# Side-chain replacements in a minibinder against a Demequina CAP domain

The target was a CAP domain-containing protein from Demequina, possibly one domain of a longer chain: MAAGVASLAGCSAPPVAPDQLAQEMFDLANDERVAQGLAPVDWSDCLETKAETRAEPFVEDADLVHDVLVSSCHEGAKAGENLSRSDRPAAEVVEAWMGSAGHRANILDPDFVIGAVACVEADSGPDGEDTGVRACSLLYEGEPTDQ

The starting design was a 77-residue minibinder: MNDAQEILELLGLKDDDGYAAMTFRKMKPPDKDKDYPVYLAEVLAKDKKDGKEKYVEAYVYKDKDGNISVEIIKEEN

The two are predicted to dock like this:
Amino acid sequence: MAAGVASLAGCSAPPVAPDQLAQEMFDLANDERVAQGLAPVDWSDCLETKAETRAEPFVEDADLVHDVLVSSCHEGAKAGENLSRSDRPAAEVVEAWMGSAGHRANILDPDFVIGAVACVEADSGPDGEDTGVRACSLLYEGEPTDQ
Amino acid sequence: MNDAQEILELLGLKDDDGYAAMTFRKMKPPDKDKDYPVYLAEVLAKDKKDGKEKYVEAYVYKDKDGNISVEIIKEEN
């Protein structure tokens, strides 16, 4: 009976950790840029911290709503954001972004030079369990400017 | 309503559950100029009237009372 219980538990894969999901999404978005002949953006720990803050509103609120995002890591730079709230693998989320003209335009913007993704657990189950839903923000910034 | 949603409203566009893609550049006035924009915005979003995608570049102005206005620079359907 104990072996049978372990076998049942072993039939399901645990949800991907938010940090692992974020890294996978970042890498796949850079793969899309490279496929289009663009340079990959550099990961920014500064942007990762901001991306966590940008994702937090969607932990309990399924309605994705953009707010103004100005640069805070590269002074005066152009800043952009893609949002997601999903329980799907990174590849499916990035494919959905690439199938959306605006999300695709952000990923393929040649002006961006740094980026990050942050994901947080969302939509906790009735006992506080991890449902696998992640709220994520992909942030980009361009080169800093004096202007 | 946050500022990005107000900007979309002024442009006749909608976020549609995060569908909108918006980029912002904070503007720095070269001189002490009263009517200098606070942002340059690039927006790709659905038109509220027909649901078709529209691309807009606009200057965004914000007065001392927090009122937002937009000046469309470029518009493509």
């Amino acid at each position: 009976m104990a072996a049978g219980v372990a076998s049942l538990a072993g039939c399901s894969a645990p949800p991907v950790a938010p940090d692992q999901l974020a890294q996978e999404m970042f890498d796949l978005a850079n793969d899309e840029r490279v496929a289009q002949g663009l340079a990959p953006v550099d990961w920014s720990d500064c942007l990762e911290t901001k991306a966590e803050t940008r994702a937090e509103p969607f932990v309990e609120d399924a309605d994705l709503v953009h707010d103004v995002l100005v640069s805070s890591c590269h002074e005066g730079a152009k800043a952009g954001e893609n949002l997601s709230r999903s329980d799907r693998p990174a590849a499916e989320v990035v494919e959905a972004w690439m199938g959306s003209a605006g999300h695709r335009a952000n990923i393929l913007d040649p002006d961006f030079v740094i980026g990050a993704v942050a994901c947080v657990e969302a939509d906790s189950g009735p006992d506080g369990e991890d449902t696998g839903v992640r709220a994520c923000s992909l942030l980009y910034e361009g080169e800093p400017t004096d202007q | 309503m946050n500022d990005a949603q107000e900007i979309l409203e002024l442009l006749g566009l909608k976020d549609d559950d995060g569908y909108a893609a918006m980029t912002f550049r904070k503007m720095k006035p070269p001189d002490k100029d009263k009517d200098y924009p606070v942002y340059l915005a690039e927006v790709l979003a659905k038109d509220k009237k027909d649901g078709k995608e529209k691309y807009v570049e606009a200057y965004v102005y914000k007065d001392k009372d927090g009122n937002i206005s937009v000046e469309i620079i470029k518009e493509e359907n």

The site comprised a target loop from Ala62 to Ser71, a strand from Lys78 to Gly80, and a helix containing Ala101, Gly102 and His103. The binder met it with its N-terminus and first helix, the loop that follows, and its first two strands.

All structures and outcomes here are computational: each change in binding was predicted, not measured. Each mutant was built from and compared with the current lead, initially the starting design.

## Asp3 to Lys and Arg25 to Ser

This pair was strongly disfavored by the calculation. Binder Asp3, in the first helix, had only grazed target Asp67 and Val68. Arg25, in the first strand, had rested against target Lys78 and hydrogen-bonded to the backbone of Gly76. The mutant could not be placed reliably on the target, and the two replacements' contributions could not be separated.

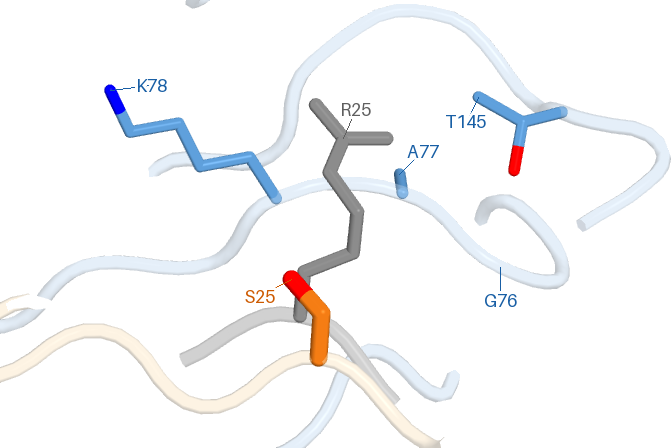
Arg25 to Ser near target Gly76, Ala77, Lys78 and Thr145, with the old side chain gray, the new one orange and target residues blue. These views use one predicted model apiece and draw its polar contacts as dashes; the text goes by what most predictions agree on, which may be fewer bonds.

## Tyr39 to Met and Leu44 to Gln

With these two second-strand replacements, the modelled interaction got weaker. Binder Tyr39 had covered target Val68 and Val70, whereas Met reached only Val68. Gln44 kept leucine's contacts with target Ala101 and Gly102, but brought a polar amide to that nonpolar patch. Elsewhere, binder Glu53 gained contact with target Ala101, and binder Arg25 lost its hydrogen bond. Either replacement could have been responsible.

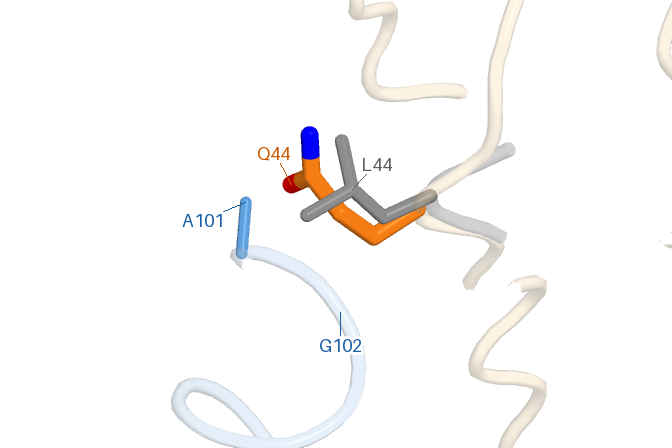
Leu44 to Gln beside target Ala101 and Gly102.

## Phe24 to Tyr

This mutant was predicted to bind more weakly. Like Phe, Tyr lay against target Val68 and Leu69 from the first strand and made a backbone hydrogen bond with Ala79. The added hydroxyl may have suited these hydrophobic neighbors poorly, although the only contact lost was a distant one, between binder Asp17 and the target Leu64 backbone.

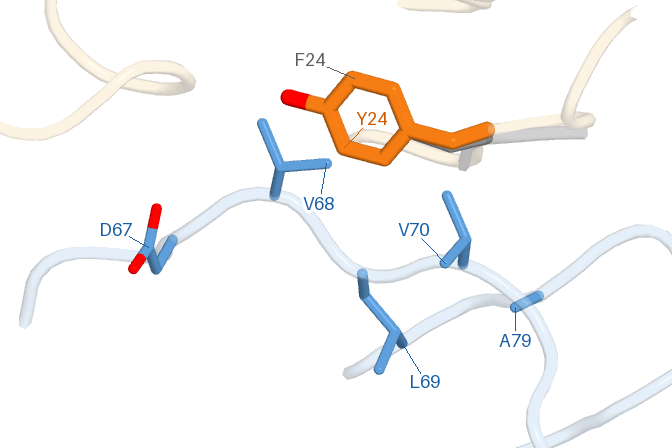
Phe24 to Tyr among target Asp67, Val68, Leu69, Val70 and Ala79.

## Ala20 to Met

The replacement was predicted to be harmful. This binder loop position kept its backbone hydrogen bond to target His66, and Met added side-chain contact with the same residue. However, binder Asp15 and Asp17 lost their hydrogen bonds to the backbone of target His66 and Leu64, respectively. The larger side chain probably shifted the loop, costing more than it gained.

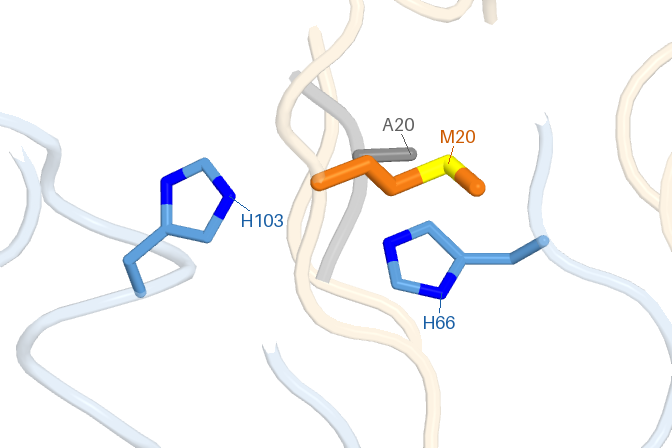
Ala20 to Met next to target His66 and His103.

## Arg25 to Ser

On its own, this replacement was disfavored by the calculation. Serine lost the hydrogen bond to target Gly76 and scarcely reached Lys78, while binder Thr23 lost contact with target Ala79. A short side chain apparently left this stretch of the target uncovered. The loss was smaller than in the earlier pair, suggesting that Asp3 to Lys had added harm there.

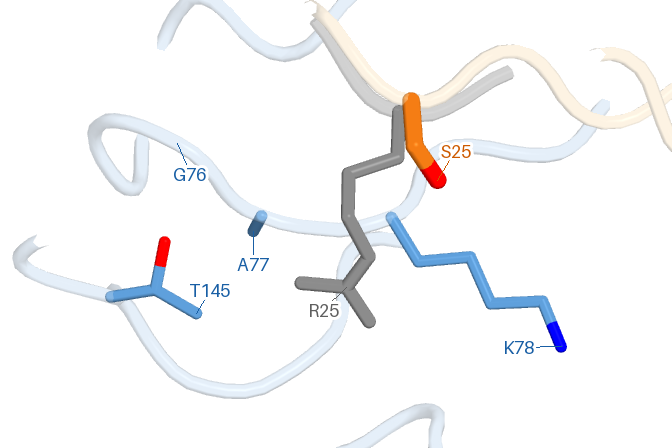
Arg25 to Ser facing target Gly76, Ala77, Lys78 and Thr145.

## Arg25 to Met and Lys26 to Arg

This mutant was predicted to bind more tightly and became the current lead. Binder Met25 gave up the hydrogen bond to target Gly76 but, unlike serine, stayed against Lys78. Arg26 lay on target Val70, as lysine had. Methionine plausibly covered the aliphatic stem of Lys78 without placing another positive charge beside it, though neither replacement was isolated. Both were carried forward.

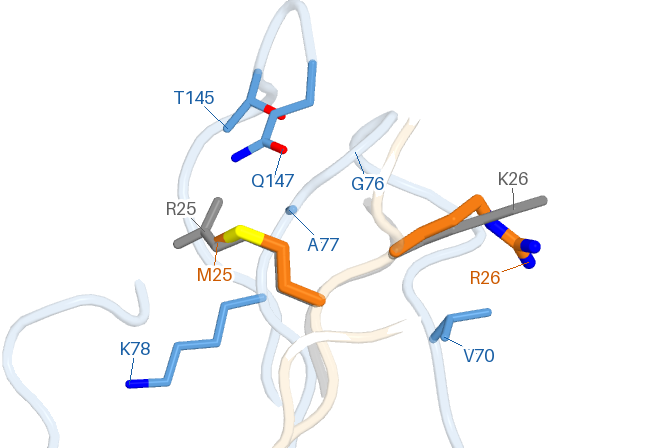
Arg25 to Met and Lys26 to Arg with target Val70, Gly76, Ala77, Lys78, Thr145 and Gln147.

## Asp17 to Met

The replacement was predicted to be severely damaging. Binder Asp17, in the loop, had sat near the like charge of target Asp63, but had also hydrogen-bonded to the backbone of Leu64. Methionine removed both the charge and the carboxylate's bonding capacity, and no dependable complex emerged. The aspartate's role in holding the loop probably outweighed any repulsion.

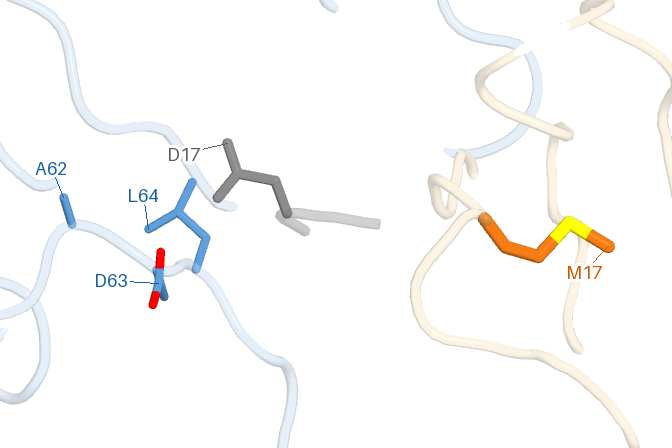
Asp17 to Met, laid onto the earlier design's pose, near target Ala62, Asp63 and Leu64.

## Gln5 to Phe and Ala21 to Leu

The modelled interaction got much weaker. From the first helix, binder Gln5 had touched target Val65 and hydrogen-bonded to the His66 backbone, which a phenyl ring cannot do. Ala21, in the first strand, had sat against target Gly102, where leucine might not fit. With the mutant's position uncertain, both explanations remained open.

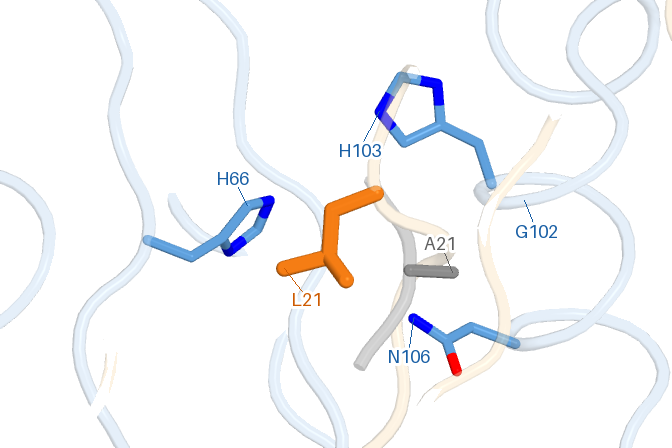
Ala21 to Leu, superposed on the earlier design's pose, with target His66, Gly102, His103 and Asn106.

## Asp17 to Met and Ala21 to Asn

The calculation heavily disfavored this combination. It removed the binder carboxylate near target Leu64 and put a larger, polar group where alanine had met target Gly102. No trustworthy binding geometry resulted. Because Asp17 to Met had done the same alone, the mutant revealed little about asparagine at position 21.

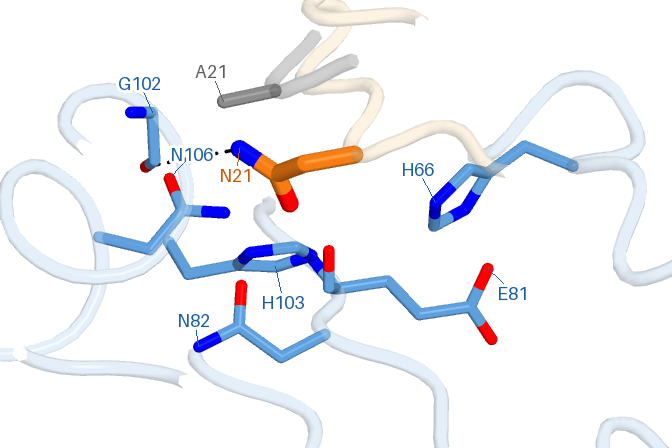
Ala21 to Asn among target His66, Glu81, Asn82, Gly102, His103 and Asn106.

## Asp15 to Thr

This mutant was predicted to bind far more weakly. Binder Asp15 had hydrogen-bonded from the loop to the target His66 backbone, whereas Thr made no consistent target contact. Binder Gln5 and Asp17 also lost their hydrogen bonds to the target, and a new contact between binder Tyr19 and target His103 did not compensate. Asp15 thus appeared to support a whole network of bonds.

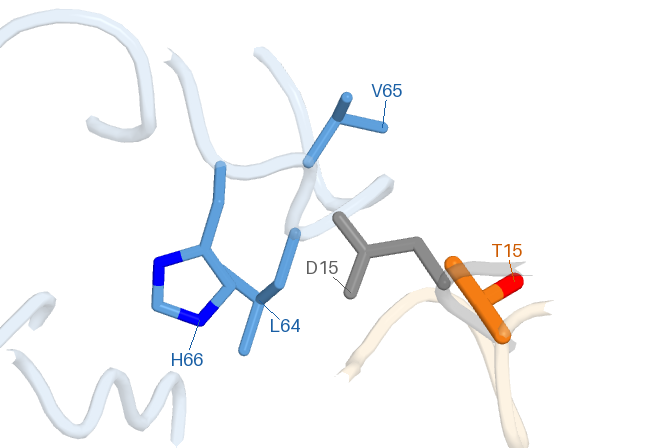
Asp15 to Thr beside target Leu64, Val65 and His66.

## Gly18 to Leu and Ala20 to Lys

Together these loop replacements were predicted to be very harmful. The backbone of binder Gly18 had hydrogen-bonded to target Leu64, His66 and His103, and that of Ala20 to His66. The mutant had no well-defined placement. Such close backbone approaches probably left little room for long side chains, consistent with the earlier result for Met20.

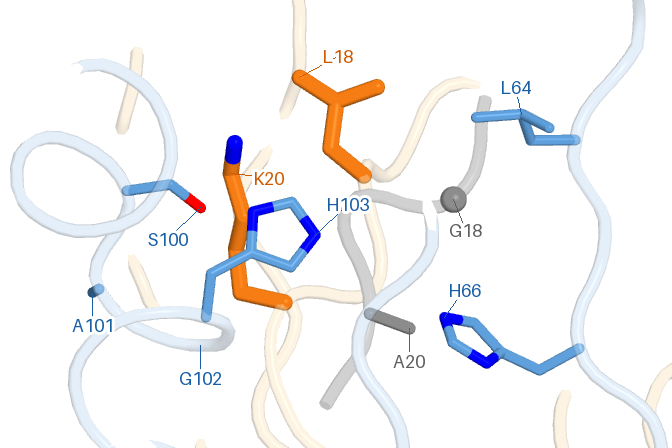
Gly18 to Leu and Ala20 to Lys, overlaid on the earlier design's pose, with target Leu64, His66, Ser100, Ala101, Gly102 and His103.

## Ala21 to Glu

The calculation strongly disfavored this replacement and gave no reliable complex. The methyl group of binder Ala21 had fitted against target Gly102, which has no side chain and allows a close approach to the helix. Glutamate added both length and charge there. Crowding was a likely cause, and would also fit the paired mutants containing Leu21 or Asn21.

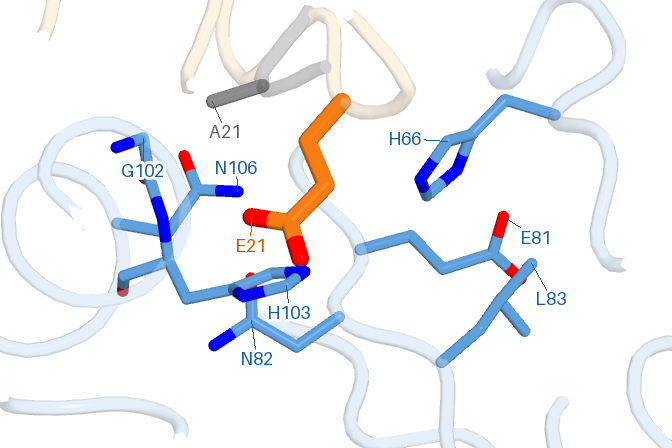
Ala21 to Glu, set on the earlier design's pose, among target His66, Glu81, Asn82, Leu83, Gly102, His103 and Asn106.

## Gln5 to Tyr and Tyr19 to Phe

Much weaker binding was predicted for this pair. A bulky ring replaced the binder glutamine that had bonded to the target His66 backbone, while loop residue 19, previously against target Ser100, lost its hydroxyl. The mutant's placement was unresolved. Both mutants with an aromatic residue at position 5 had now fared badly, but each carried a second replacement.

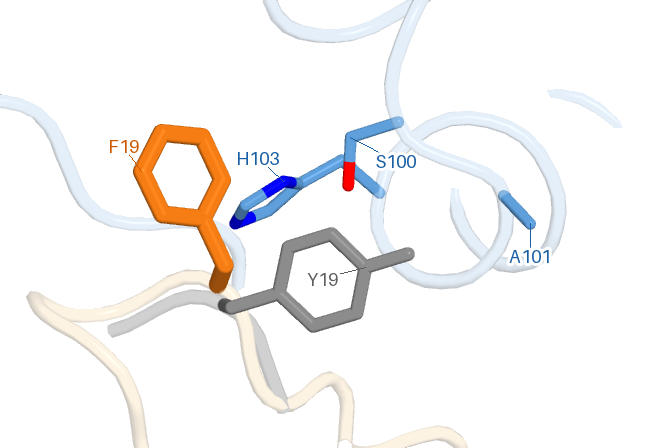
Tyr19 to Phe near target Ser100, Ala101 and His103.

## Arg26 to Glu

This charge reversal was predicted to be damaging. Binder Glu26 still lay against target Val70, so the contacts did not explain the result. The target is acidic overall, and longer-range electrostatics may have favored Arg or Lys at this first-strand position.

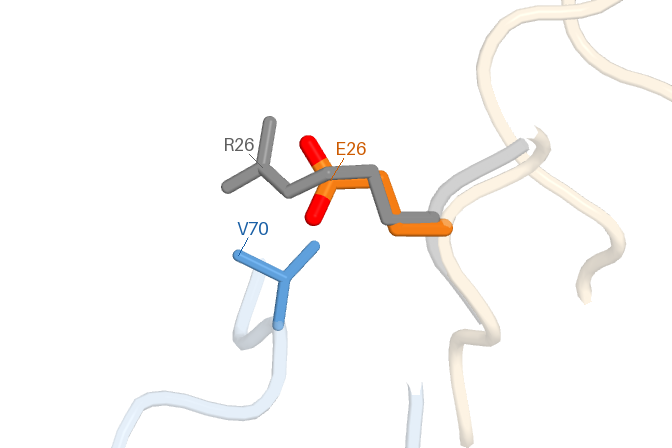
Arg26 to Glu against target Val70.

## Gly18 to Ile and Lys28 to Ile

The modelled interaction became far weaker, and the mutant could not be positioned with any certainty. Ile18 put a branched side chain where the binder backbone had bonded to target Leu64, His66 and His103. Ile28 replaced a loop lysine that had touched target Gln147. Losing glycine seemed the likelier cause, given the Leu18 mutant, but this was not tested separately.

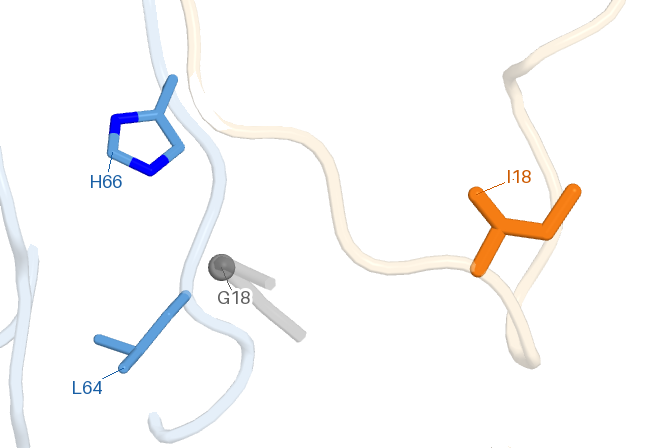
Gly18 to Ile, laid onto the earlier design's pose, beside target Leu64 and His66.

## Leu44 to Ala

This truncation was predicted to be highly damaging. Binder Leu44 had reached from the second strand to target Ala101 and Gly102, and without it no convincing complex formed in the model. These small target residues offer a shallow surface, so the binder probably had to supply the nonpolar bulk.

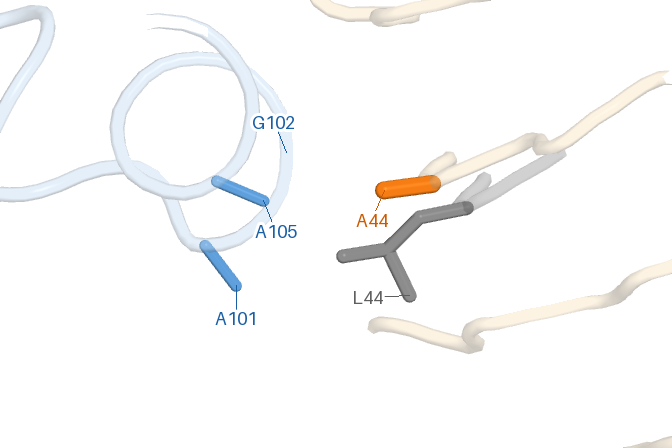
Leu44 to Ala opposite target Ala101, Gly102 and Ala105.

## Asp3 to Lys and Ala21 to Leu

This mutant was sharply disfavored by the calculation, and its binding mode was undetermined. It reversed a binder charge that only skimmed target Asp67 and Val68, and enlarged the side chain facing target Gly102. Crowding at position 21 fitted the earlier results, but Lys3 had also appeared in a poor mutant and could have contributed.

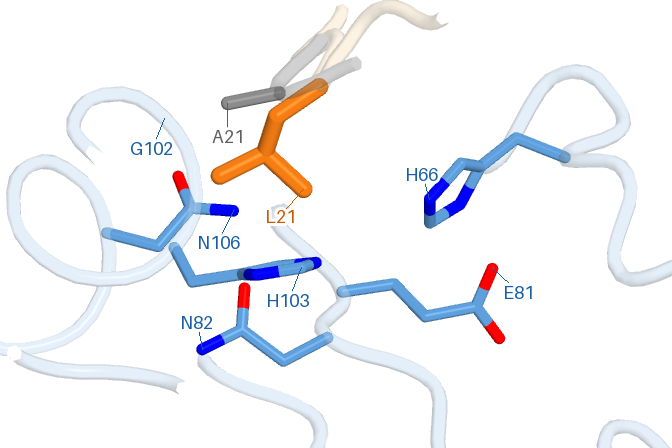
Ala21 to Leu, superposed on the earlier design's pose, with target His66, Glu81, Asn82, Gly102, His103 and Asn106.

## Lys32 to Glu and Leu44 to Tyr

The pair was predicted to bind more weakly. Binder loop position 32 had no lasting target contact with either side chain. Tyr44 kept target Ala101 and Gly102 and reached Ala105 too, but hydrogen bonds from binder Asp17 to target Leu64 and from binder Gly18 to target His66 disappeared. The ring may have nudged the binder out of position, although an effect of the added negative charge could not be excluded.

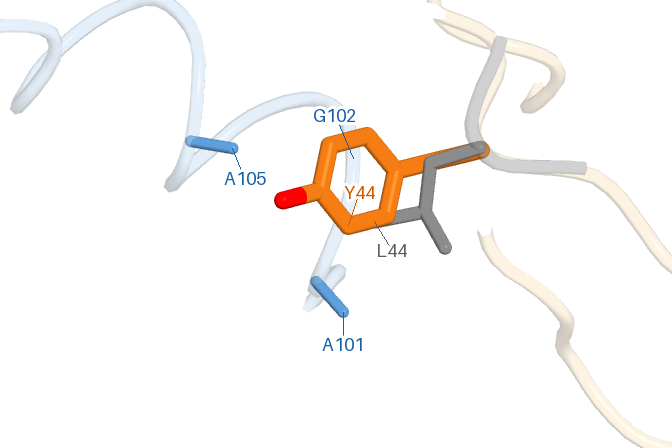
Leu44 to Tyr over target Ala101, Gly102 and Ala105.

## Tyr19 to Gln

The replacement was predicted to be highly advantageous, and the mutant became the current lead. Binder Tyr19 had leaned on target Ser100, whereas Gln lay against His103. Binder Asp15 also gained contact with target His66 while keeping its hydrogen bond. The slimmer, flexible side chain may have let the loop settle more closely against the two histidines.

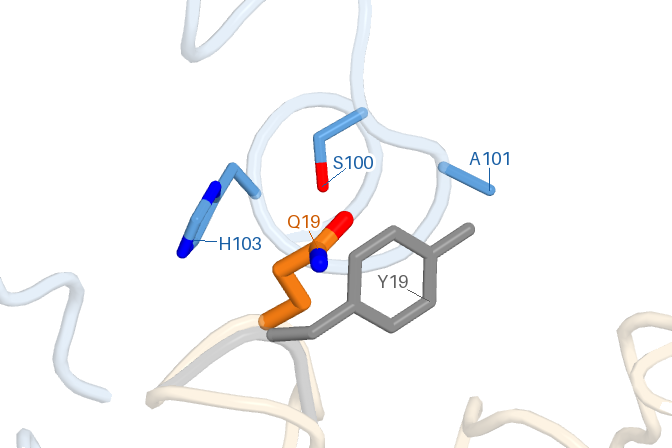
Tyr19 to Gln with target Ser100, Ala101 and His103.

## The final design

The best design carried Tyr19 to Gln, Arg25 to Met and Lys26 to Arg. It was predicted to bind much more tightly than the starting design, with a confidently modelled interface.

Final sequence: MNDAQEILELLGLKDDDGQAAMTFMRMKPPDKDKDYPVYLAEVLAKDKKDGKEKYVEAYVYKDKDGNISVEIIKEEN

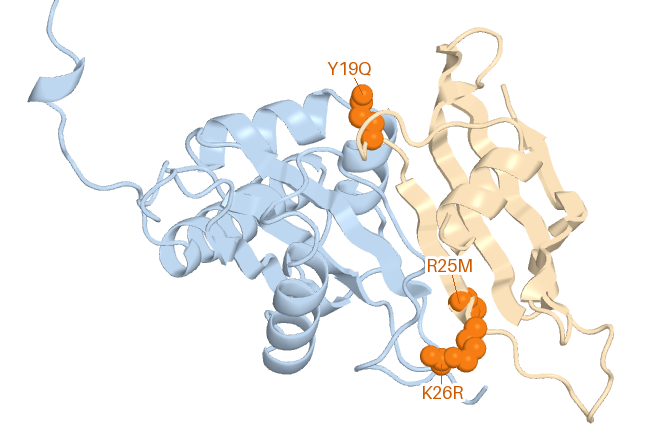
The final complex, with the target pale blue, the binder pale orange and side chains that differ from the start shown as orange spheres.

## What this target wants from a binder

The predictions favored a close hydrogen-bond network around target Leu64, His66 and His103. Binder Asp15 and Asp17 supplied short carboxylates, Gly18 and Ala20 supplied backbone bonds, and Gln19 suited the site much better than tyrosine. Gln5 also belonged to this network, although the evidence for keeping it and Gly18 came only from paired replacements.

Against target Ala101 and Gly102, the calculation favored a small alanine at binder position 21 and a medium-sized hydrophobic leucine at 44. Binder Phe24 and Tyr39 covered the nonpolar stretch from target Val68 to Val70. Beside target Lys78 and Val70, the favored combination was a long, neutral Met25 with a positive Arg26. Binder Glu42 formed a salt bridge with target Lys78 but was never varied.

The predictions argued against enlarging binder positions 18, 20 or 21, replacing either aspartate at 15 or 17, shortening 25 or 44, adding a hydroxyl at 24, or making 26 negative. Extra contact did not improve predicted binding when it came with the loss of the loop's hydrogen bonds.